Student: The target is a MntA family adenylyltransferase antitoxin from a Lysinibacillus type VII toxin-antitoxin system: MQRNWQKVVVEKLATAVKPAFVIVFGYYARGSAREDSDLDIAYFADKPLSSYERFLLAGEIAQACNVDIDLVDMKTVDTVFAAQIFSSGMVIDR

The starting binder is a nanobody, numbered sequentially along its chain: QVQLVESGGGLVQAGGSLRLSCAASGSISSFRYEGWYRQAPGKQRELVAAILSSGEIVYADSVKGRFTLSRDNAKNTVYLQMNSLKPEDTAVYYCNVRLRTDYWGQGTQVTVSS

Computed backbone of the complex, before any changes:
């Protein structure tokens, strides 16, 4: 795991989509992550990405951070999932 | 742990069809994604199509509408149906499965003649 992973995530997303905010959720947000835990990242941005582009971006971040990434576009989630991300997540960019 | 065996490549005329198969030995019930990449001479390996763990399938724009990715869970086999083939599709096609690490096949050559 890259020790500067929050900075890497924020920089990669800023370059790709210029998000309004970035949230870490799941095990990393709760402080219970293990070596093989996914890094769950949600973002909100006006610039759309196709599922193909988001898949490639997740792979770029995963390579740079040396951890599996679950990359979620907040515009594509339902209200229940959005509420869970907001209630339990940790904002790492604006 | 997981070995991937590709088949179905070959030489085909433009406009023709091929079906690539990737059979996995071992369990892939908890994969993160699986699919196909290709690499033409002098070019970087590119994603062609992938099935995500959610069940979502993504395609490169250059193949959308012509290629169809599917999976037979009973046989642990992923298929790439390639229709309306073009000379630009000529490449070595690699099967890929992501679990905790990436597993790759040896590649199968697809050659589309004009």

Where do they meet?

Tutor: The structures are computed, and every outcome is a predicted shift in binding rather than a measurement. One part of the site is a target helix: binder Tyr33 and Leu52 rest against its Phe55, Val58 against its Ser51 and Tyr52, and framework Leu47 and Ala60 also meet its Tyr52. The other part is acidic, with binder Arg32 forming salt bridges to target Asp38 and Asp68, and binder Arg98 to Asp68. Each trial mutates the parent, meaning the best binder so far, and is compared with it.

Student: The first trial changes Arg100 to Pro in CDR3, where the arginine grazes target Asp36. What happens?

Tutor: It underperforms the parent by a wide margin in silico. No reliable binding pose emerges, so the cause is an inference: proline may distort the loop, and it removes a positive charge near acidic residues.

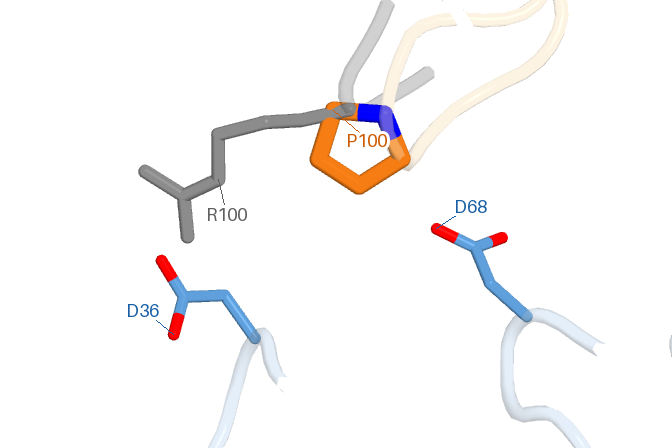
Arg100 to Pro is shown near target Asp36 and Asp68, with the old side chain gray, the new one orange and target residues blue. Dashes in these pictures mark polar contacts in a single prediction; the text follows the consensus of the predictions, so the two can differ.

Student: What about Glu34 to Met, Val58 to Phe and Thr101 to Glu? Only Val58 has steady contacts, with target Ser51 and Tyr52.

Tutor: The set underperforms badly in silico, and its placement is uncertain. Phenylalanine may crowd the helix, though the other mutations could also matter.

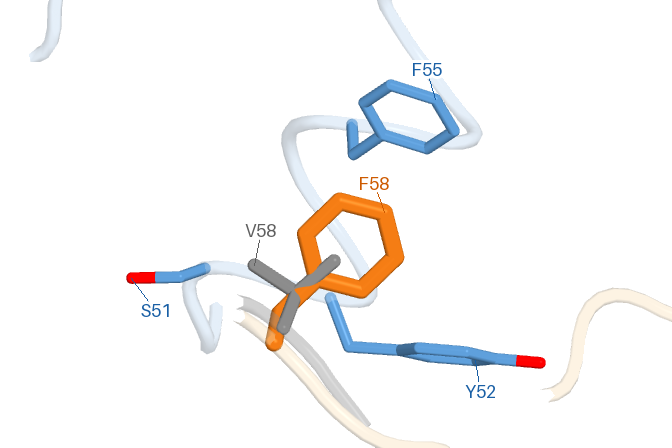
Val58 to Phe is overlaid on the parent's pose beside target Ser51, Tyr52 and Phe55.

Student: And Leu52 to Val alone, in CDR2, where leucine lies against target Phe55?

Tutor: That underperforms in silico, with no dependable pose. Valine is also hydrophobic, but it is shorter and may not reach the ring.

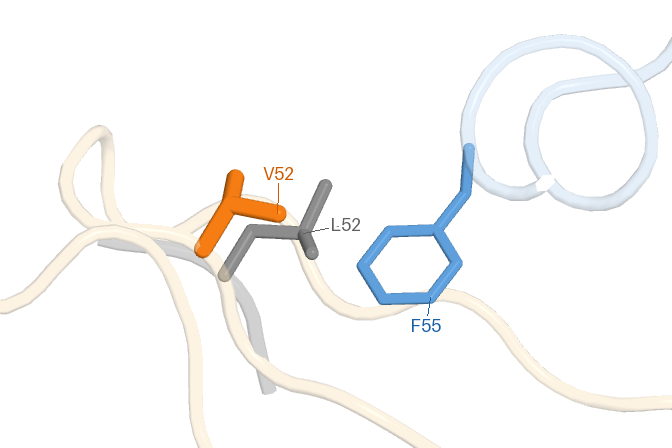
Leu52 to Val appears with target Phe55.

Student: Next come Tyr33 to Arg, Glu56 to Asp and Arg98 to Ser. The old residues respectively contact target Phe55, hydrogen-bond to Ser51 and pair with Asp68.

Tutor: In silico, this variant greatly underperforms. Its contacts are unresolved, but aromatic packing, hydrogen-bond reach and a salt bridge could all suffer together.

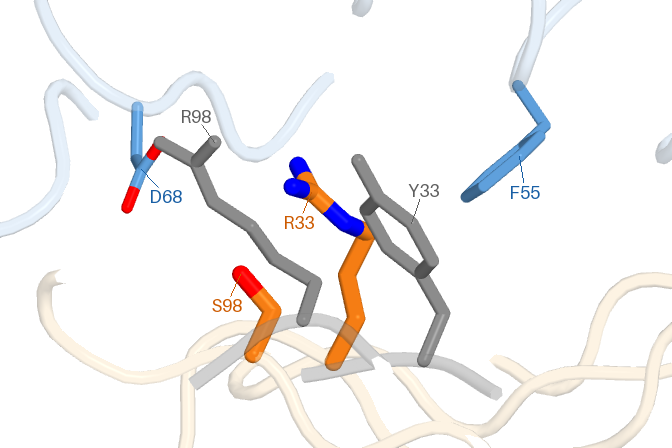
Tyr33 to Arg and Arg98 to Ser appear with target Phe55 and Asp68.

Student: How about Val58 to Arg, Arg98 to Lys and Leu99 to Tyr? Val58 meets target Ser51 and Tyr52, while Arg98 bridges to target Asp68, which Leu99 brushes.

Tutor: They underperform heavily in silico, without a clear pose. Lysine keeps the charge, so I suspect the long arginine against the helix, but no mutation is isolated.

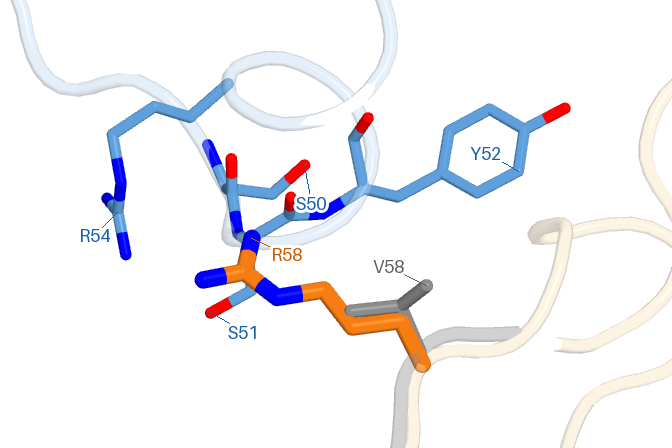
Val58 to Arg is overlaid on the parent's pose near target Ser50, Ser51, Tyr52 and Arg54.

Student: What of Leu52 to Ile, Glu56 to Arg and Arg98 to Leu, at the contacts with target Phe55, Ser51 and Asp68?

Tutor: The combination underperforms severely in silico and cannot be placed reliably. Leucine cannot form a salt bridge, and the new arginine may be repelled by target Arg54.

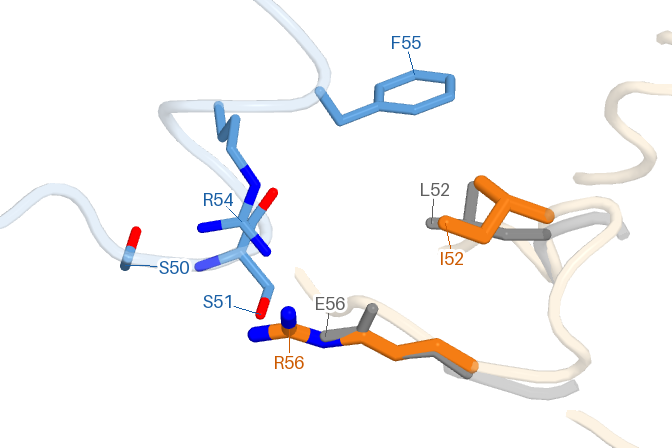
Glu56 to Arg and Leu52 to Ile are overlaid on the parent's pose with target Ser50, Ser51, Arg54 and Phe55.

Student: Binder Ala50 only skims target Phe55. What does Ala50 to Asn do?

Tutor: Even alone, it greatly underperforms in silico. The pose is uncertain, but a larger, polar amide probably fits poorly beside a hydrophobic ring.

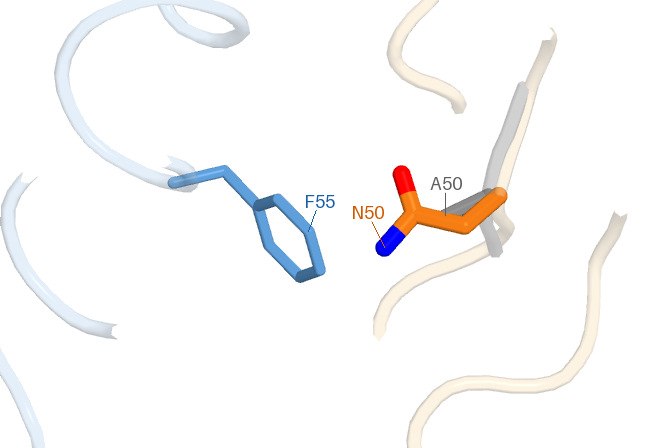
Ala50 to Asn is overlaid on the parent's pose beside target Phe55.

Student: And Ala50 to Phe, Val58 to Trp and Tyr59 to Ser? Ala50 skims target Phe55, Val58 meets target Ser51 and Tyr52, and Tyr59 grazes that tyrosine.

Tutor: These underperform by a long way in silico, leaving no trustworthy pose. The new rings may need more room than the helix allows.

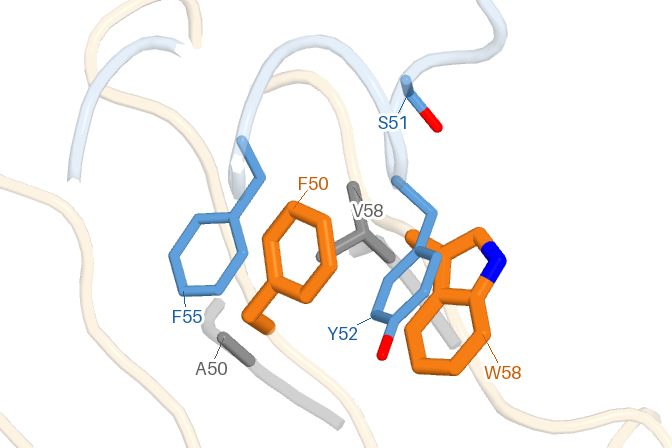
Val58 to Trp and Ala50 to Phe appear with target Ser51, Tyr52 and Phe55.

Student: What about Tyr59 to Gln alone, at that light contact with target Tyr52?

Tutor: It outperforms in silico and becomes the parent. Glutamine touches target Tyr52 just as lightly, so the contacts do not explain the gain.

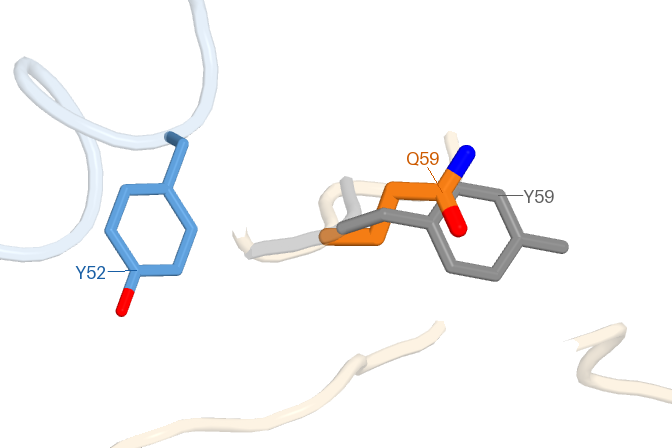
Tyr59 to Gln appears with target Tyr52.

Student: Now take Tyr33 to Phe, Val58 to Ile and Gln59 to Asp. Tyr33 contacts target Phe55, Val58 now meets target Ser51, Tyr52 and Phe55, and Gln59 grazes Tyr52.

Tutor: This underperforms the new parent sharply in silico, with unresolved contacts. The lost hydroxyl, the extra bulk or the added negative charge could each be responsible.

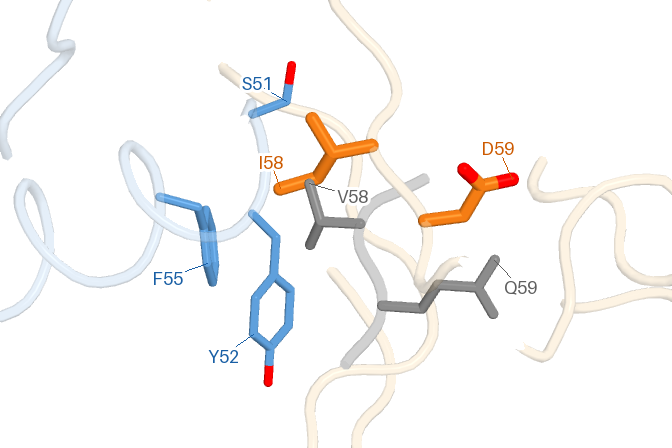
Val58 to Ile and Gln59 to Asp appear with target Ser51, Tyr52 and Phe55.

Student: How do Ala50 to Tyr, Glu56 to Thr and Arg98 to Glu fare? The originals skim target Phe55, hydrogen-bond to Ser51 and pair with Asp68.

Tutor: They underperform badly in silico. No pose is dependable, but glutamate facing target Asp68 would turn attraction into repulsion, and tyrosine may crowd the helix.

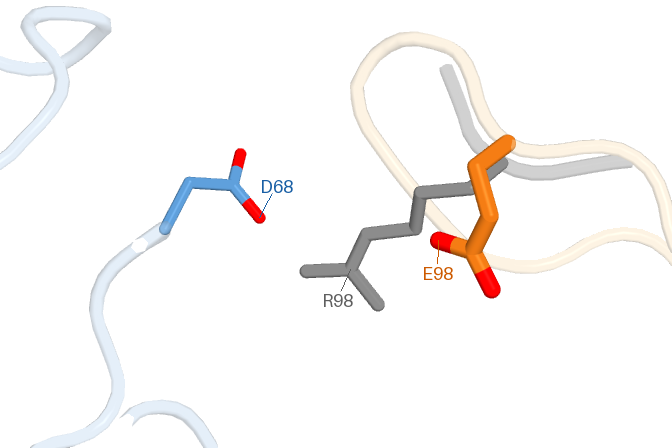
Arg98 to Glu is overlaid on the parent's pose near target Asp68.

Student: Then Arg32 to Gly, Glu56 to Ile and Arg98 to Gln? Arg32 bridges to target Asp38 and Asp68 and hydrogen-bonds to the Ile69 backbone. The others engage target Ser51 and Asp68.

Tutor: In silico they underperform by a large margin, and the placement is unclear. Stripping positive charges from opposite the acidic patch is a plausible cause.

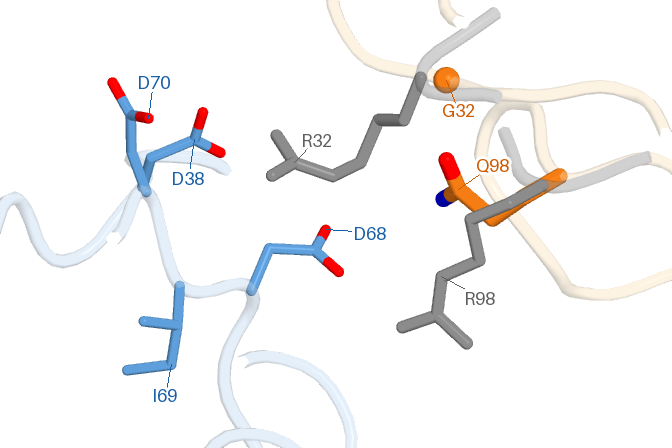
Arg32 to Gly and Arg98 to Gln are overlaid on the parent's pose with target Asp38, Asp68, Ile69 and Asp70.

Student: What about Ala50 to Glu, Val58 to Pro and Leu99 to Asp? Ala50 skims target Phe55, Val58 lies against the helix, and Leu99 brushes target Asp68.

Tutor: The variant underperforms severely in silico and has no settled pose. Added acids probably suit neither the ring nor the aspartate, and proline may disturb the binder's backbone.

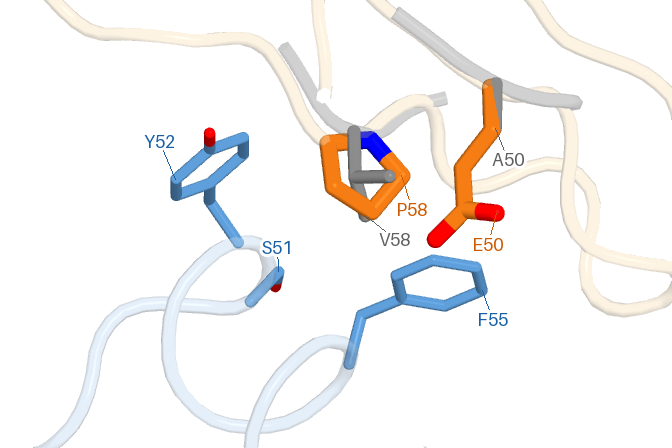
Val58 to Pro and Ala50 to Glu are overlaid on the parent's pose with target Ser51, Tyr52 and Phe55.

Student: And Tyr33 to Phe, Gln59 to Leu and Arg100 to Asn? Tyr33 rests on target Phe55, Gln59 grazes target Tyr52, and Arg100 brushes target Asp36 and Asp68.

Tutor: Together they greatly underperform in silico, with no reliable contacts to inspect. Both variants carrying Phe33 fare poorly, so the hydroxyl may matter, but so may the charge of Arg100.

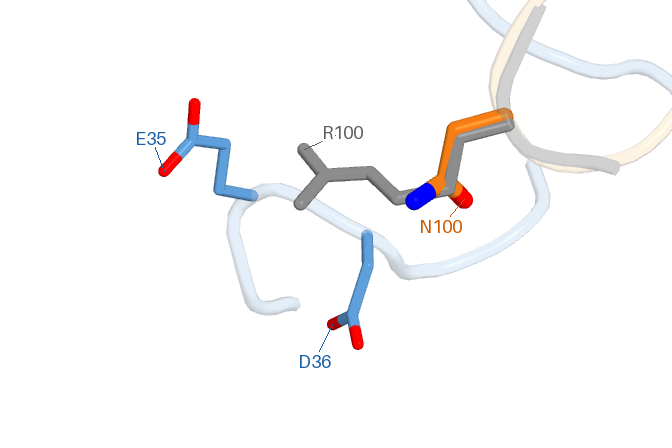
Arg100 to Asn is overlaid on the parent's pose near target Glu35 and Asp36.

Student: Next are Glu56 to Arg, Leu99 to Val and Arg100 to Ala. Glu56 hydrogen-bonds to target Ser51, and the others lightly touch the acidic patch.

Tutor: This set underperforms heavily in silico, its pose uncertain. It repeats two suspects: charge reversal near target Arg54 and loss of binder Arg100.

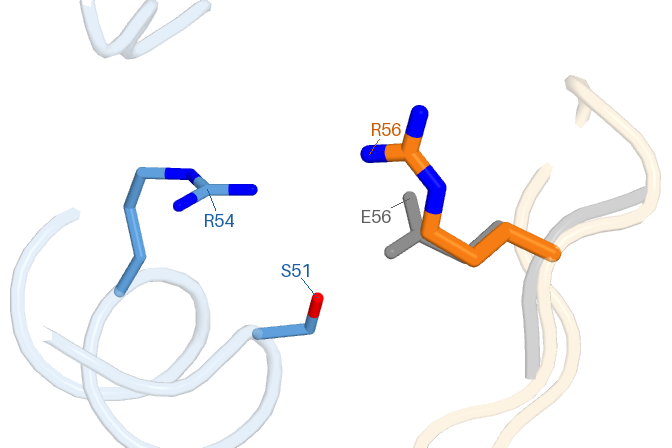
Glu56 to Arg is overlaid on the parent's pose beside target Ser51 and Arg54.

Student: What of Ser29 to Ala, Arg32 to Lys and Val58 to Ala? Ser29 has no steady contact, Arg32 engages target Asp38, Asp68 and Ile69, and Val58 meets target Ser51, Tyr52 and Phe55.

Tutor: The trio outperforms in silico and is carried forward. Lys32 keeps the salt bridges but loses the backbone bond to target Ile69. Ala58 rests only on target Phe55, while binder Ala50 now packs against that ring and Glu56 against target Ser51. A smaller residue at 58 may let CDR2 settle closer, though the credit cannot be separated.

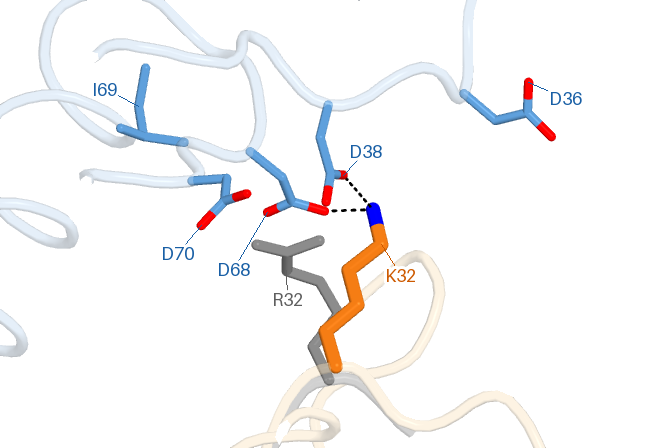
Arg32 to Lys appears with target Asp36, Asp38, Asp68, Ile69 and Asp70.

Student: How about Tyr33 to Met, Leu52 to Phe and Ala58 to Asn? All the old residues contact target Phe55.

Tutor: Against the updated parent, they underperform sharply in silico. The pose is unresolved, but reshaping so much of the surface around that ring probably spoils the fit.

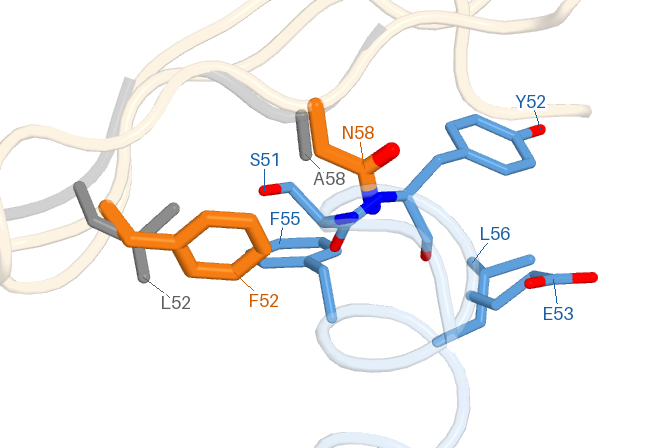
Ala58 to Asn and Leu52 to Phe are overlaid on the parent's pose with target Ser51, Tyr52, Glu53, Phe55 and Leu56.

Student: And Lys32 to Asn, Ala58 to Leu and Gln59 to Tyr? Lys32 pairs with target Asp38 and Asp68, Ala58 meets target Phe55, and Gln59 grazes target Tyr52.

Tutor: That underperforms by a wide margin in silico, without a trustworthy pose. Losing the charge, adding bulk at 58 and undoing the earlier gain at 59 may all contribute.

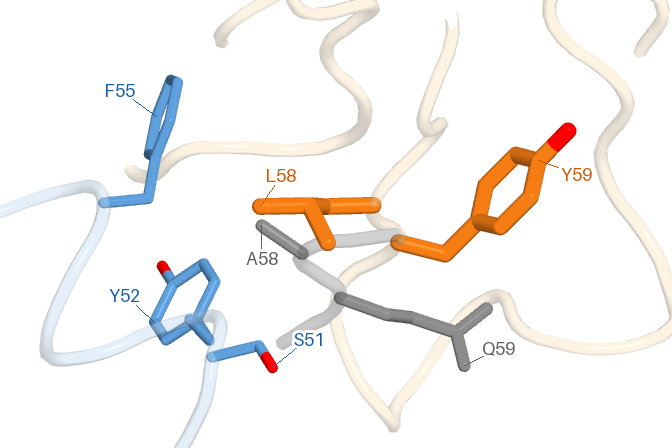
Ala58 to Leu and Gln59 to Tyr appear with target Ser51, Tyr52 and Phe55.

Student: What about Gln59 to Leu, Arg98 to His and Leu99 to Lys? Gln59 grazes target Tyr52, and Arg98 bridges to target Asp68, which Leu99 brushes.

Tutor: In silico this outperforms the parent, and all three are kept. Leu59 still only grazes target Tyr52, His98 hydrogen-bonds to target Asp68, and Lys99 has no steady contact. Binder Lys32 shifts a salt bridge from target Asp68 to Asp70. The rearrangement may suit the acidic patch, with Lys99 preserving the loop's positive charge, but no mutation is tested alone.

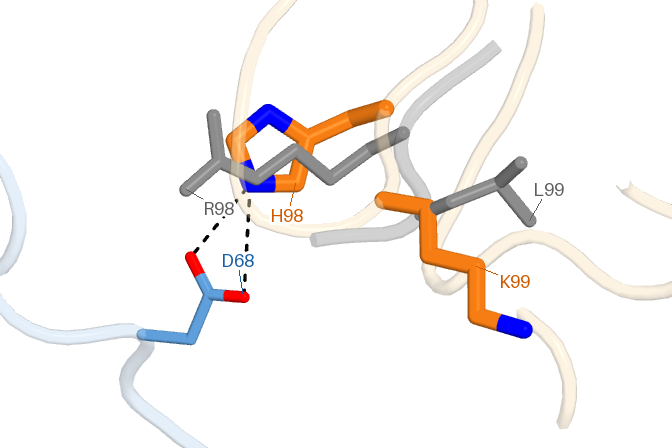
Arg98 to His and Leu99 to Lys appear with target Asp68.

Student: Which design is best overall?

Tutor: That one, which far outperforms the start in silico. It carries Ser29 to Ala, Arg32 to Lys, Val58 to Ala, Tyr59 to Leu, Arg98 to His and Leu99 to Lys: QVQLVESGGGLVQAGGSLRLSCAASGSIASFKYEGWYRQAPGKQRELVAAILSSGEIALADSVKGRFTLSRDNAKNTVYLQMNSLKPEDTAVYYCNVHKRTDYWGQGTQVTVSS

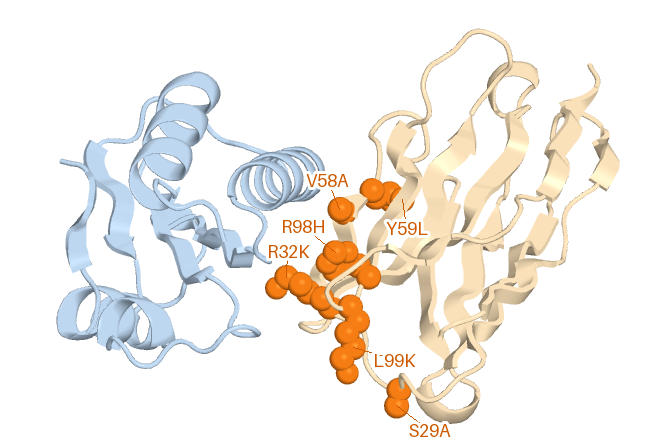
The final complex shows the target in pale blue, the binder in pale orange and side chains differing from the start as orange spheres.

Student: So what does this target want from a binder?

Tutor: The predictions favor a snug hydrophobic surface around target Phe55. In the confidently modelled final interface, binder Tyr33, Leu47 and Leu52 supply it, with small alanines at 50 and 58. Leu47 also contacts target Tyr52 and Leu56 and makes a backbone hydrogen bond with Tyr52, which binder Ala60 touches too, though neither framework position is varied. Binder Glu56 hydrogen-bonds to target Ser51 and pairs with target Arg54.

At the acidic patch, they favor positive charges and hydrogen-bond donors: Lys32 for target Asp38 and Asp70, His98 for target Asp68, and Arg100 for target Asp36 and the Glu35 backbone.

Single mutations argue against Asn50, Val52 and Pro100 in the binder. Less directly, the combined trials suggest avoiding bulk at 50 or 58, replacement of Tyr33 or Glu56, a neutral residue at 32, and acids in CDR3 facing the target's aspartates.